User: The target is histidyl-tRNA synthetase from Rhodobacterales, possibly a single domain of it: MKRIFATLAALLIASTAQAYDGELYVTCHLDPAGDNWVALKAAPNINSQRLMKLGPETFLVTTDPYPQGKWRQVIVQRSMQSWDYSGPVGWVYTDYICYVDLSGG

The starting binder is this nanobody: QVQLVESGGGLVQPGGSLRLSCAASGFTFSDYFMGWFRQDPGKEREFVAALFRLSGSTAYADSVKGRFTISRDNAKNTLYLQMNNPKPEDTAVYYCARIKLGATSLFSSENNYWGQGTQVTVSS

Computed backbone of the complex, before any changes:
Amino acid sequence: MKRIFATLAALLIASTAQAYDGELYVTCHLDPAGDNWVALKAAPNINSQRLMKLGPETFLVTTDPYPQGKWRQVIVQRSMQSWDYSGPVGWVYTDYICYVDLSGG
Amino acid sequence: QVQLVESGGGLVQPGGSLRLSCAASGFTFSDYFMGWFRQDPGKEREFVAALFRLSGSTAYADSVKGRFTISRDNAKNTLYLQMNNPKPEDTAVYYCARIKLGATSLFSSENNYWGQGTQVTVSS
């Protein structure tokens, strides 16, 4: 009985991640006179470990259509092309990411 | 006033080449990322290529990868699309765009700035 509930929860999480292809974001609003980077964090909070510093024009693919508060889970991309889902994964404060709309309007 | 004026369109044979130009004025060209879109009559405009300002990163629609190249000349305030080995399905009006960033996908309400377009026709 208890093992069934754990299996369901895992399947729902995996199913949600696969159904969402992600959306293209880019780092923005960085201070070139200051830090000129934003943190990629291990968890959606200020106190979690910094995994990377993300410079200006760093491309990101979101893993979930919904943020957790002011944090969004992303996969760091080497370029805008070839959505590489195996890249570094972490959380970014949403004030420093901008949506790139390539839909044609 | 922002102005984008496309030129260089026309008739081209399959397997040939054509270079489109977009003359930009009314803004600091080097501060923005730019793109090319295209539209068939009666259809929605579709993405072709984009070029970002700092990294020089590019993106291409799958249908044009390996055949088209986007570039810019900041001294001339001009964006280019080099179209190599065009196919009949590349026939469209091509638009230069200054790409607008949004806060989130849910609130990306502002349109890109568009030129008037240039017709490209690839004969069959």
């Amino acid at each position: 009985m208890k093992r069934i509930f754990a299996t369901l929860a895992a399947l729902l999480i995996a199913s949600t991640a696969q159904a969402y292809d992600g959306e293209l974001y880019v780092t923005c609003h960085l201070d070139p006179a200051g830090d000129n980077w934003v943190a990629l964090k291990a968890a959606p909070n200020i106190n979690s470990q910094r995994l990377m510093k993300l410079g200006p024009e760093t491309f990101l693919v979101t893993t979930d259509p919904y943020p957790q508060g002011k944090w969004r889970q992303v996969i760091v991309q080497r370029s805008m092309q070839s959505w590489d889902y195996s890249g570094p994964v972490g959380w970014v404060y949403t004030d420093y990411i901008c949506y790139v709309d390539l839909s044609g309007g | 006033q922002v102005q984008l004026v496309e030129s260089g369109g026309g008739l081209v044979q399959p397997g040939g080449s054509l270079r489109l130009s977009c003359a930009a004025s009314g803004f600091t060209f080097s501060d923005y990322f730019m793109g090319w879109f295209r539209q068939d009559p009666g259809k929605e405009r579709e993405f072709v290529a984009a070029l970002f300002r700092l990294s020089g990163s590019t993106a291409y629609a799958d249908s044009v990868k390996g055949r088209f190249t986007i570039s810019r000349d900041n001294a001339k305030n001009t964006l280019y699309l080099q179209m190599n080995n065009p196919k009949p399905e590349d026939t469209a009006v091509y638009y230069c765009a200054r790409i607008k960033l949004g806060a989130t996908s849910l609130f990306s309400s502002e349109n890109n700035y568009w030129g008037q377009g240039t017709q490209v026709t690839v004969s069959s």

How does it sit on the target?

Model: All structures and outcomes here come from a structure prediction model, without experimental confirmation. Numbering is sequential along each chain and follows no antibody scheme.

In the binder's CDR2, F52 lies against target V26, E57, F59, M80 and V100, while L54 and S55 hydrogen-bond to target E57. In CDR3, L101 covers target V26, C98 and V100, G102 pairs backbones with target Y99, and S105 hydrogen-bonds to target E23 and Y25. Framework residues F37, F47 and W114 meet the target's tail around L102 and G104.

User: Taking this as the parent sequence, what does the binder swap L101→F do?

Model: Predicted binding is essentially unchanged, so the parent stays. Leucine touches target V26, C98 and V100, whereas phenylalanine keeps only V100. Contacts elsewhere come and go, including a new one between binder I99 and target L102, and may roughly balance.

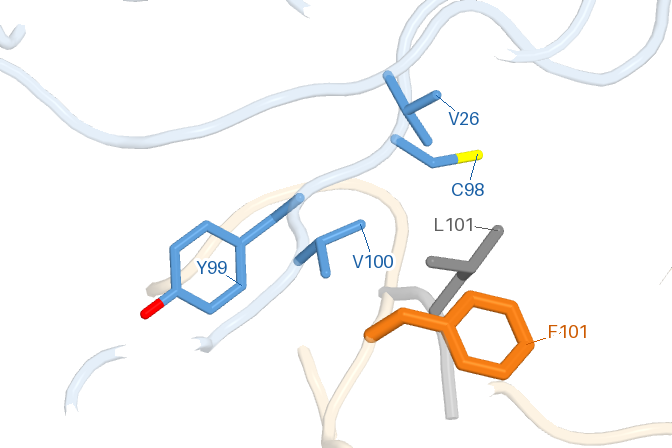
L101→F near target V26, C98, Y99 and V100, with the old side chain gray, the new one orange and target residues blue. Only one of the repeated predictions is pictured each time, with dashes for its possible hydrogen bonds; the discussion ignores those that don't recur across predictions.

User: What about S105→Y?

Model: This variant ranks worse and is dropped. Serine hydrogen-bonds to target E23, bonds through its backbone to Y25 and rests against Y99. Tyrosine yields no reliable pose, perhaps because its ring holds the hydroxyl too far out.

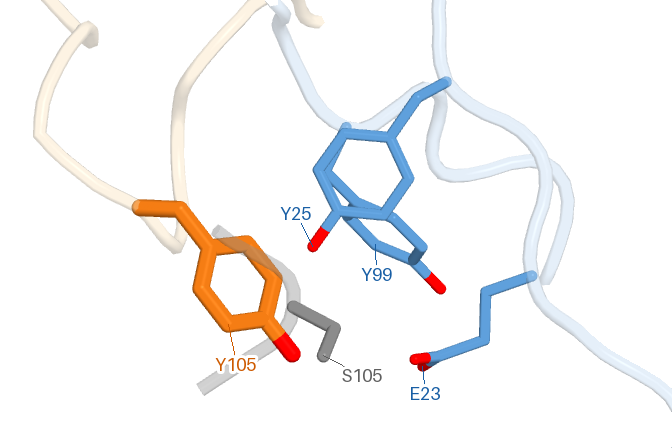
S105→Y laid onto the earlier design's pose, near target E23, Y25 and Y99.

User: And S105→D?

Model: Predicted binding is reduced, and the model cannot place the binder with confidence. Aspartate would put a negative charge beside target E23, where serine offers a hydrogen bond, so repulsion is plausible.

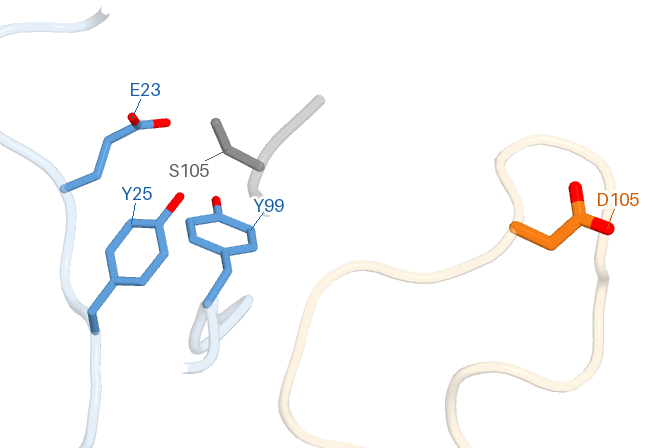
S105→D laid onto the earlier design's pose, near target E23, Y25 and Y99.

User: How does G102→K fare?

Model: Predicted binding is improved, and this becomes the parent sequence. Lysine keeps glycine's backbone hydrogen bond with target Y99, adds side-chain contact with that residue and forms a salt bridge with target D101. Reaching this acidic neighbor probably explains the gain, though binder K65 also picks up a hydrogen bond to the backbone of target Q81.

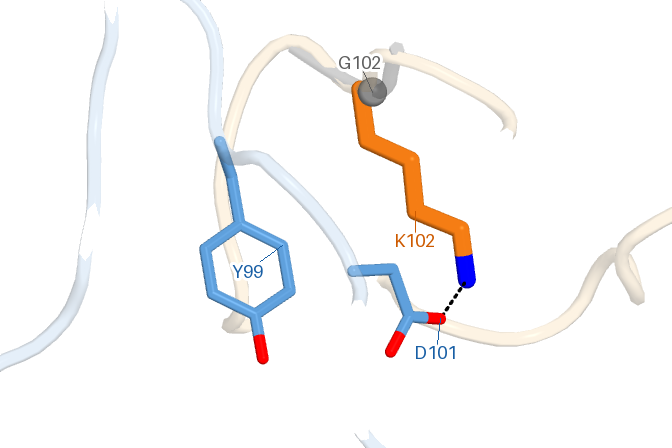
G102→K beside target Y99 and D101.

User: What happens with S105→I?

Model: It ranks far worse than the new parent, with no dependable pose. Isoleucine is branched and nonpolar, so it cannot reproduce serine's side-chain bond to target E23 and may crowd target Y25 and Y99.

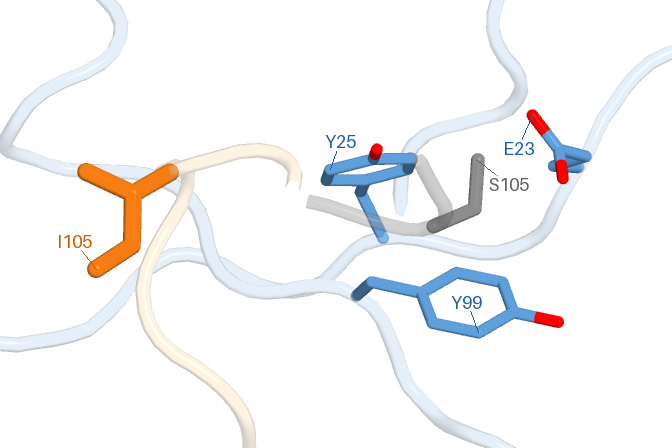
S105→I laid onto the earlier design's pose, near target E23, Y25 and Y99.

User: And F33→H together with L106→V?

Model: The pair strongly underperforms in silico and leaves the pose uncertain. In the parent, F33 of CDR1 touches target E57, while L106 of CDR3 has no lasting target contact. Either a more polar ring or altered support for CDR3 could be responsible, and the two cannot be separated.

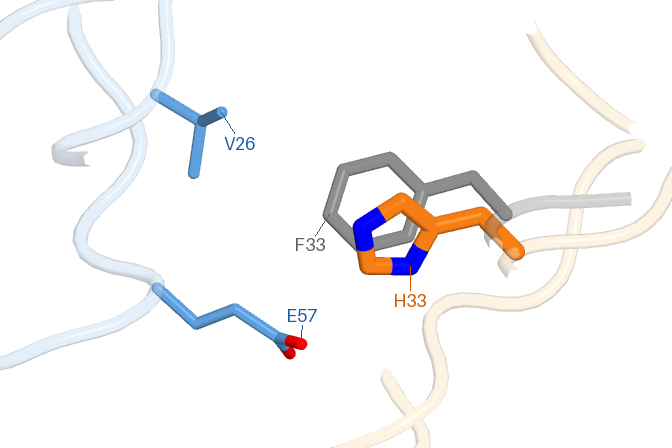
F33→H near target V26 and E57.

User: What does S57→Y do?

Model: It is predicted to destabilize the complex greatly, and no trustworthy pose emerges. The binder's serine sits against target F59, where there may be too little room for a tyrosine ring.

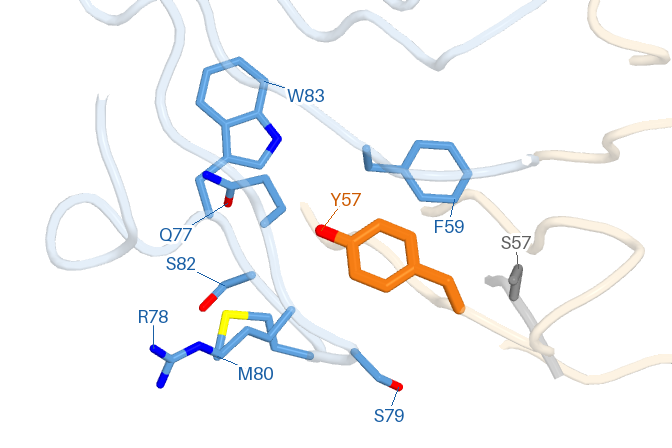
S57→Y with target F59, Q77, R78, S79, M80, S82 and W83.

User: How about L54→I?

Model: Predicted binding is sharply reduced, with no settled pose. Leucine touches target E57 and hydrogen-bonds to it through the backbone. Isoleucine is the same size but branches closer to the backbone, which could distort this part of CDR2.

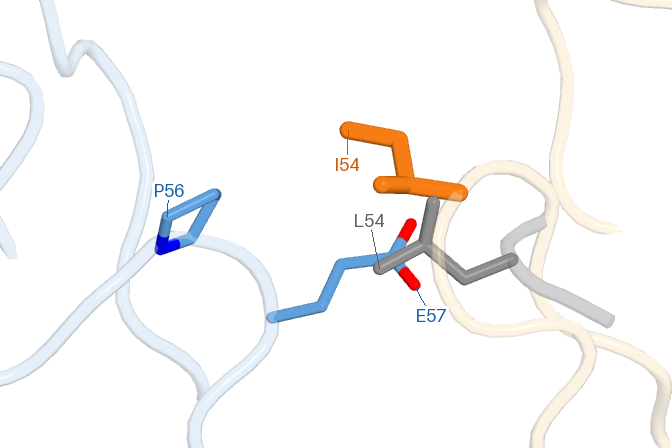
L54→I beside target P56 and E57.

User: And L101→G?

Model: This variant ranks far worse and cannot be placed reliably. Glycine removes the side chain covering target V26, C98 and V100 and may loosen CDR3. Since phenylalanine is tolerated, the site seems to need hydrophobic bulk more than one exact shape.

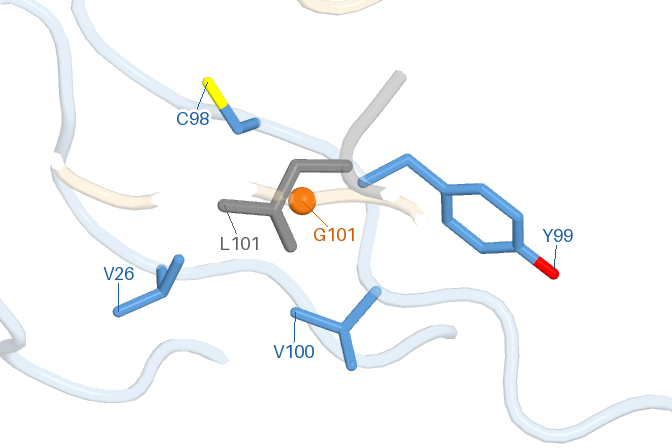
L101→G near target V26, C98, Y99 and V100.

User: What comes of I99→E?

Model: It underperforms by a wide margin in silico, and its pose is unresolved. The binder's isoleucine only grazes target V100, D101 and L102, so lost contact explains little. Glutamate may be repelled by target D101 or may unsettle the base of CDR3.

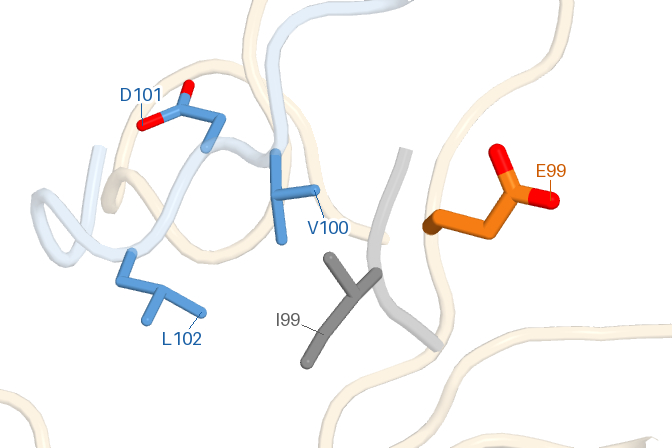
I99→E laid onto the earlier design's pose, near target V100, D101 and L102.

User: What about R53→S?

Model: The swap is predicted to stabilize the complex and joins K102 in the parent sequence. Despite its opposite charge, arginine only brushes target E57, whereas serine hydrogen-bonds to it. A short, well-placed donor apparently serves better here than a long, flexible cation.

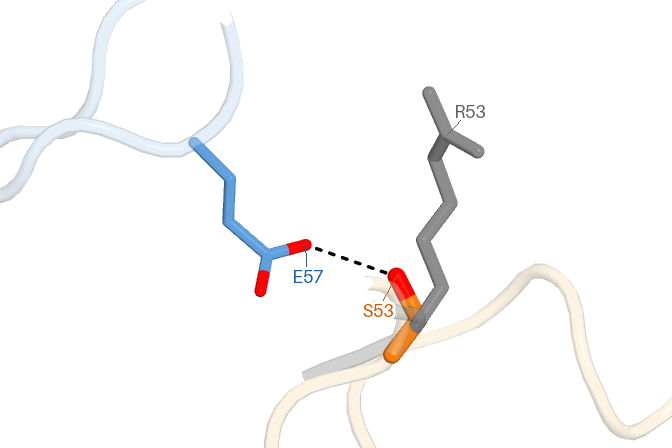
R53→S beside target E57.

User: How does F52→L compare?

Model: It ranks far worse. In the current parent, phenylalanine spans target F59 and M80, but leucine reaches only F59. The broad aromatic ring seems to be needed to cover this hydrophobic surface.

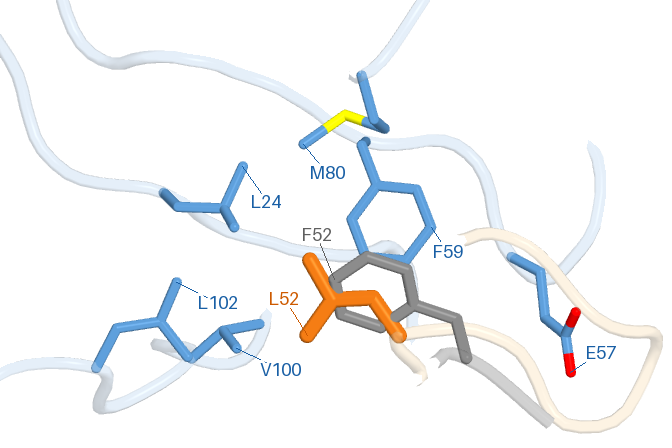
F52→L with target L24, E57, F59, M80, V100 and L102.

User: And F29→L?

Model: Predicted binding is about the same, so the parent is kept. Neither side chain at this CDR1 position makes steady contact with the target. Binder I99 loses contact with target L102, and binder K102 sits less snugly against target D101, at no evident cost.

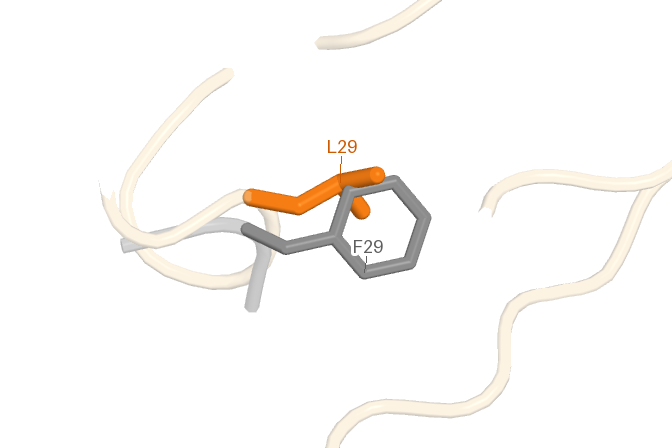
F29→L, with no target residue close enough to draw.

User: What does S105→G do?

Model: The variant underperforms in silico. Glycine loses serine's contacts with target E23, Y25 and Y99, and new ones elsewhere, such as binder T104 with target T94, do not appear to compensate. Small size alone is evidently not enough.

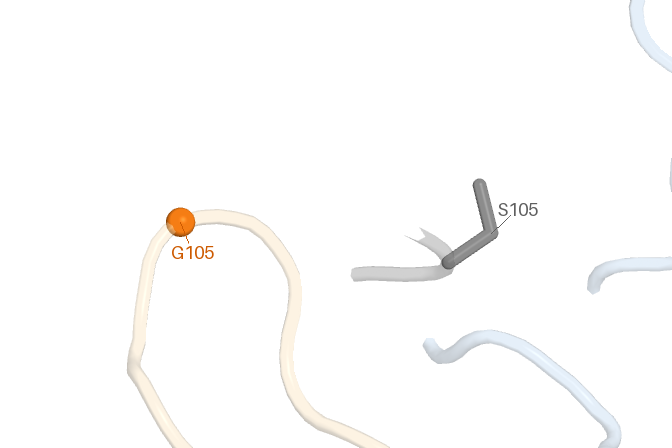
S105→G, with the old binder laid onto the new pose and no target residue close enough to draw.

User: And S105→W?

Model: Predicted binding is greatly reduced. Tryptophan keeps none of serine's contacts and finds no stable replacement. Taken together, the swaps here suggest that the site beside target E23 needs both a compact side chain and a hydroxyl.

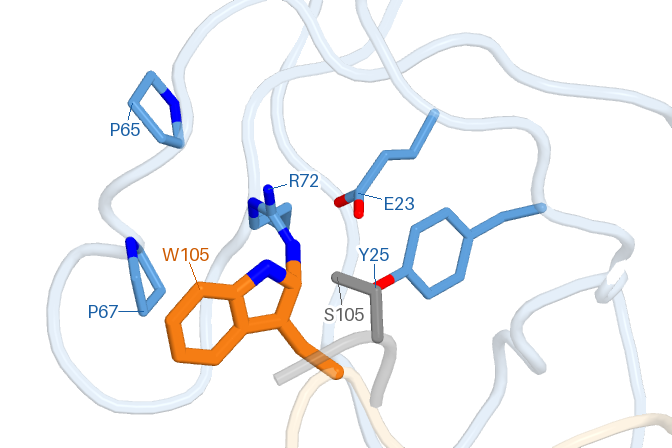
S105→W, with the old binder laid onto the new pose, near target E23, Y25, P65, P67 and R72.

User: How do G56→K and S109→T fare together?

Model: They outperform the parent in silico, and both are carried forward. Binder position 56 only skims target E57 before and after, and position 109 makes no steady contact, so direct contacts do not explain the gain. Binder F33 shifts from target V26, E57 and F59 to M80 and L102, while binder F52 gains target V26. That rearrangement may help, but neither swap can be credited alone.

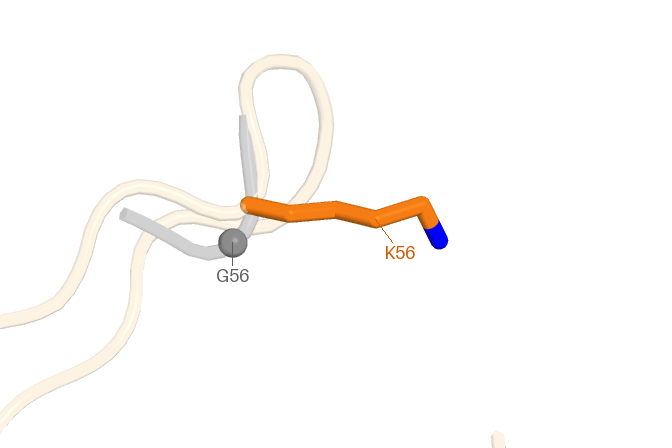
G56→K, with no target residue close enough to draw.

User: What about F52→N with L101→V?

Model: This variant ranks far worse and is not kept. Phenylalanine contacts target V26, E57, F59 and M80, whereas asparagine touches F59 and hydrogen-bonds to the backbone of E57. Valine only just reaches target V26, C98 and Y99, where leucine sits firmly on V26, C98 and V100. Binder S55 also loses its backbone bond to target E57. Thinner hydrophobic coverage probably outweighs the new hydrogen bond, though each swap's share is unknown.

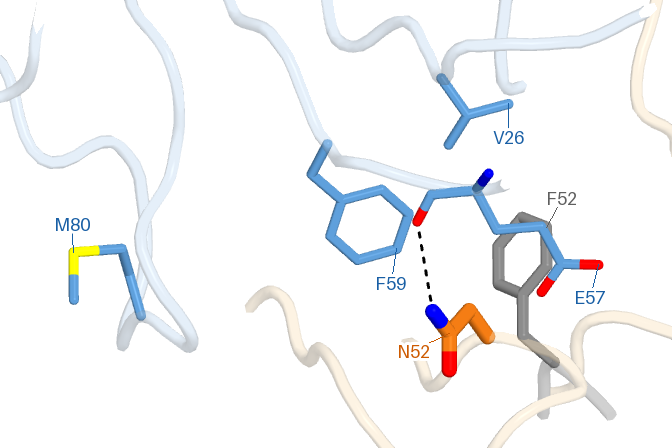
F52→N near target V26, E57, F59 and M80.

User: Which design ranks best overall?

Model: The one carrying R53→S, G56→K, G102→K and S109→T. It ranks far better than the start, and its predicted interface is moderately confident.

Its sequence is: QVQLVESGGGLVQPGGSLRLSCAASGFTFSDYFMGWFRQDPGKEREFVAALFSLSKSTAYADSVKGRFTISRDNAKNTLYLQMNNPKPEDTAVYYCARIKLKATSLFSTENNYWGQGTQVTVSS

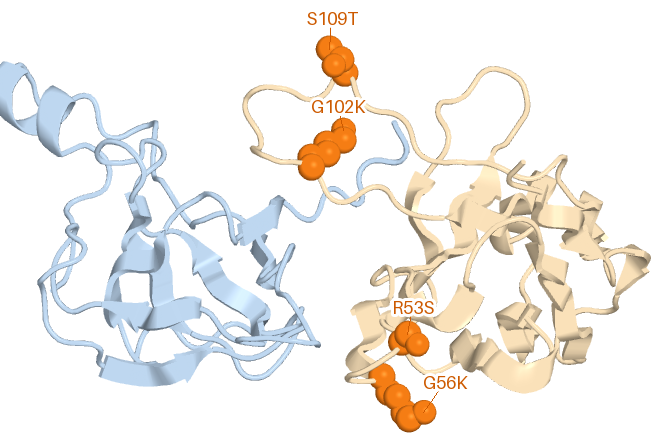
The final complex, with the target pale blue, the binder pale orange and side chains that differ from the start as orange spheres.

User: What does this target want from a binder?

Model: The predictions favor large hydrophobic side chains over target V26, F59, M80, C98 and V100: phenylalanine at binder position 52, and leucine or phenylalanine at 101. Binder F33, F37, F47 and W114 extend that coverage along the target's tail.

Around this core, they favor well-placed partners for the target's acidic residues. Binder K102 pairs with target D101 while keeping its backbone bond to target Y99, and binder S105 bonds to target E23 and Y25. Target E57 is held by the binder's L54 backbone and S55. Serine is also preferred to arginine at binder position 53, although its bond to target E57 is not evident in the final model. K56 and T109 are supported only as a pair.

The predictions argue against shrinking binder residues 52 or 101, a bulky ring at 57, isoleucine at 54, acidic side chains at 99 or 105, and replacing S105 with anything bulky or lacking its hydroxyl.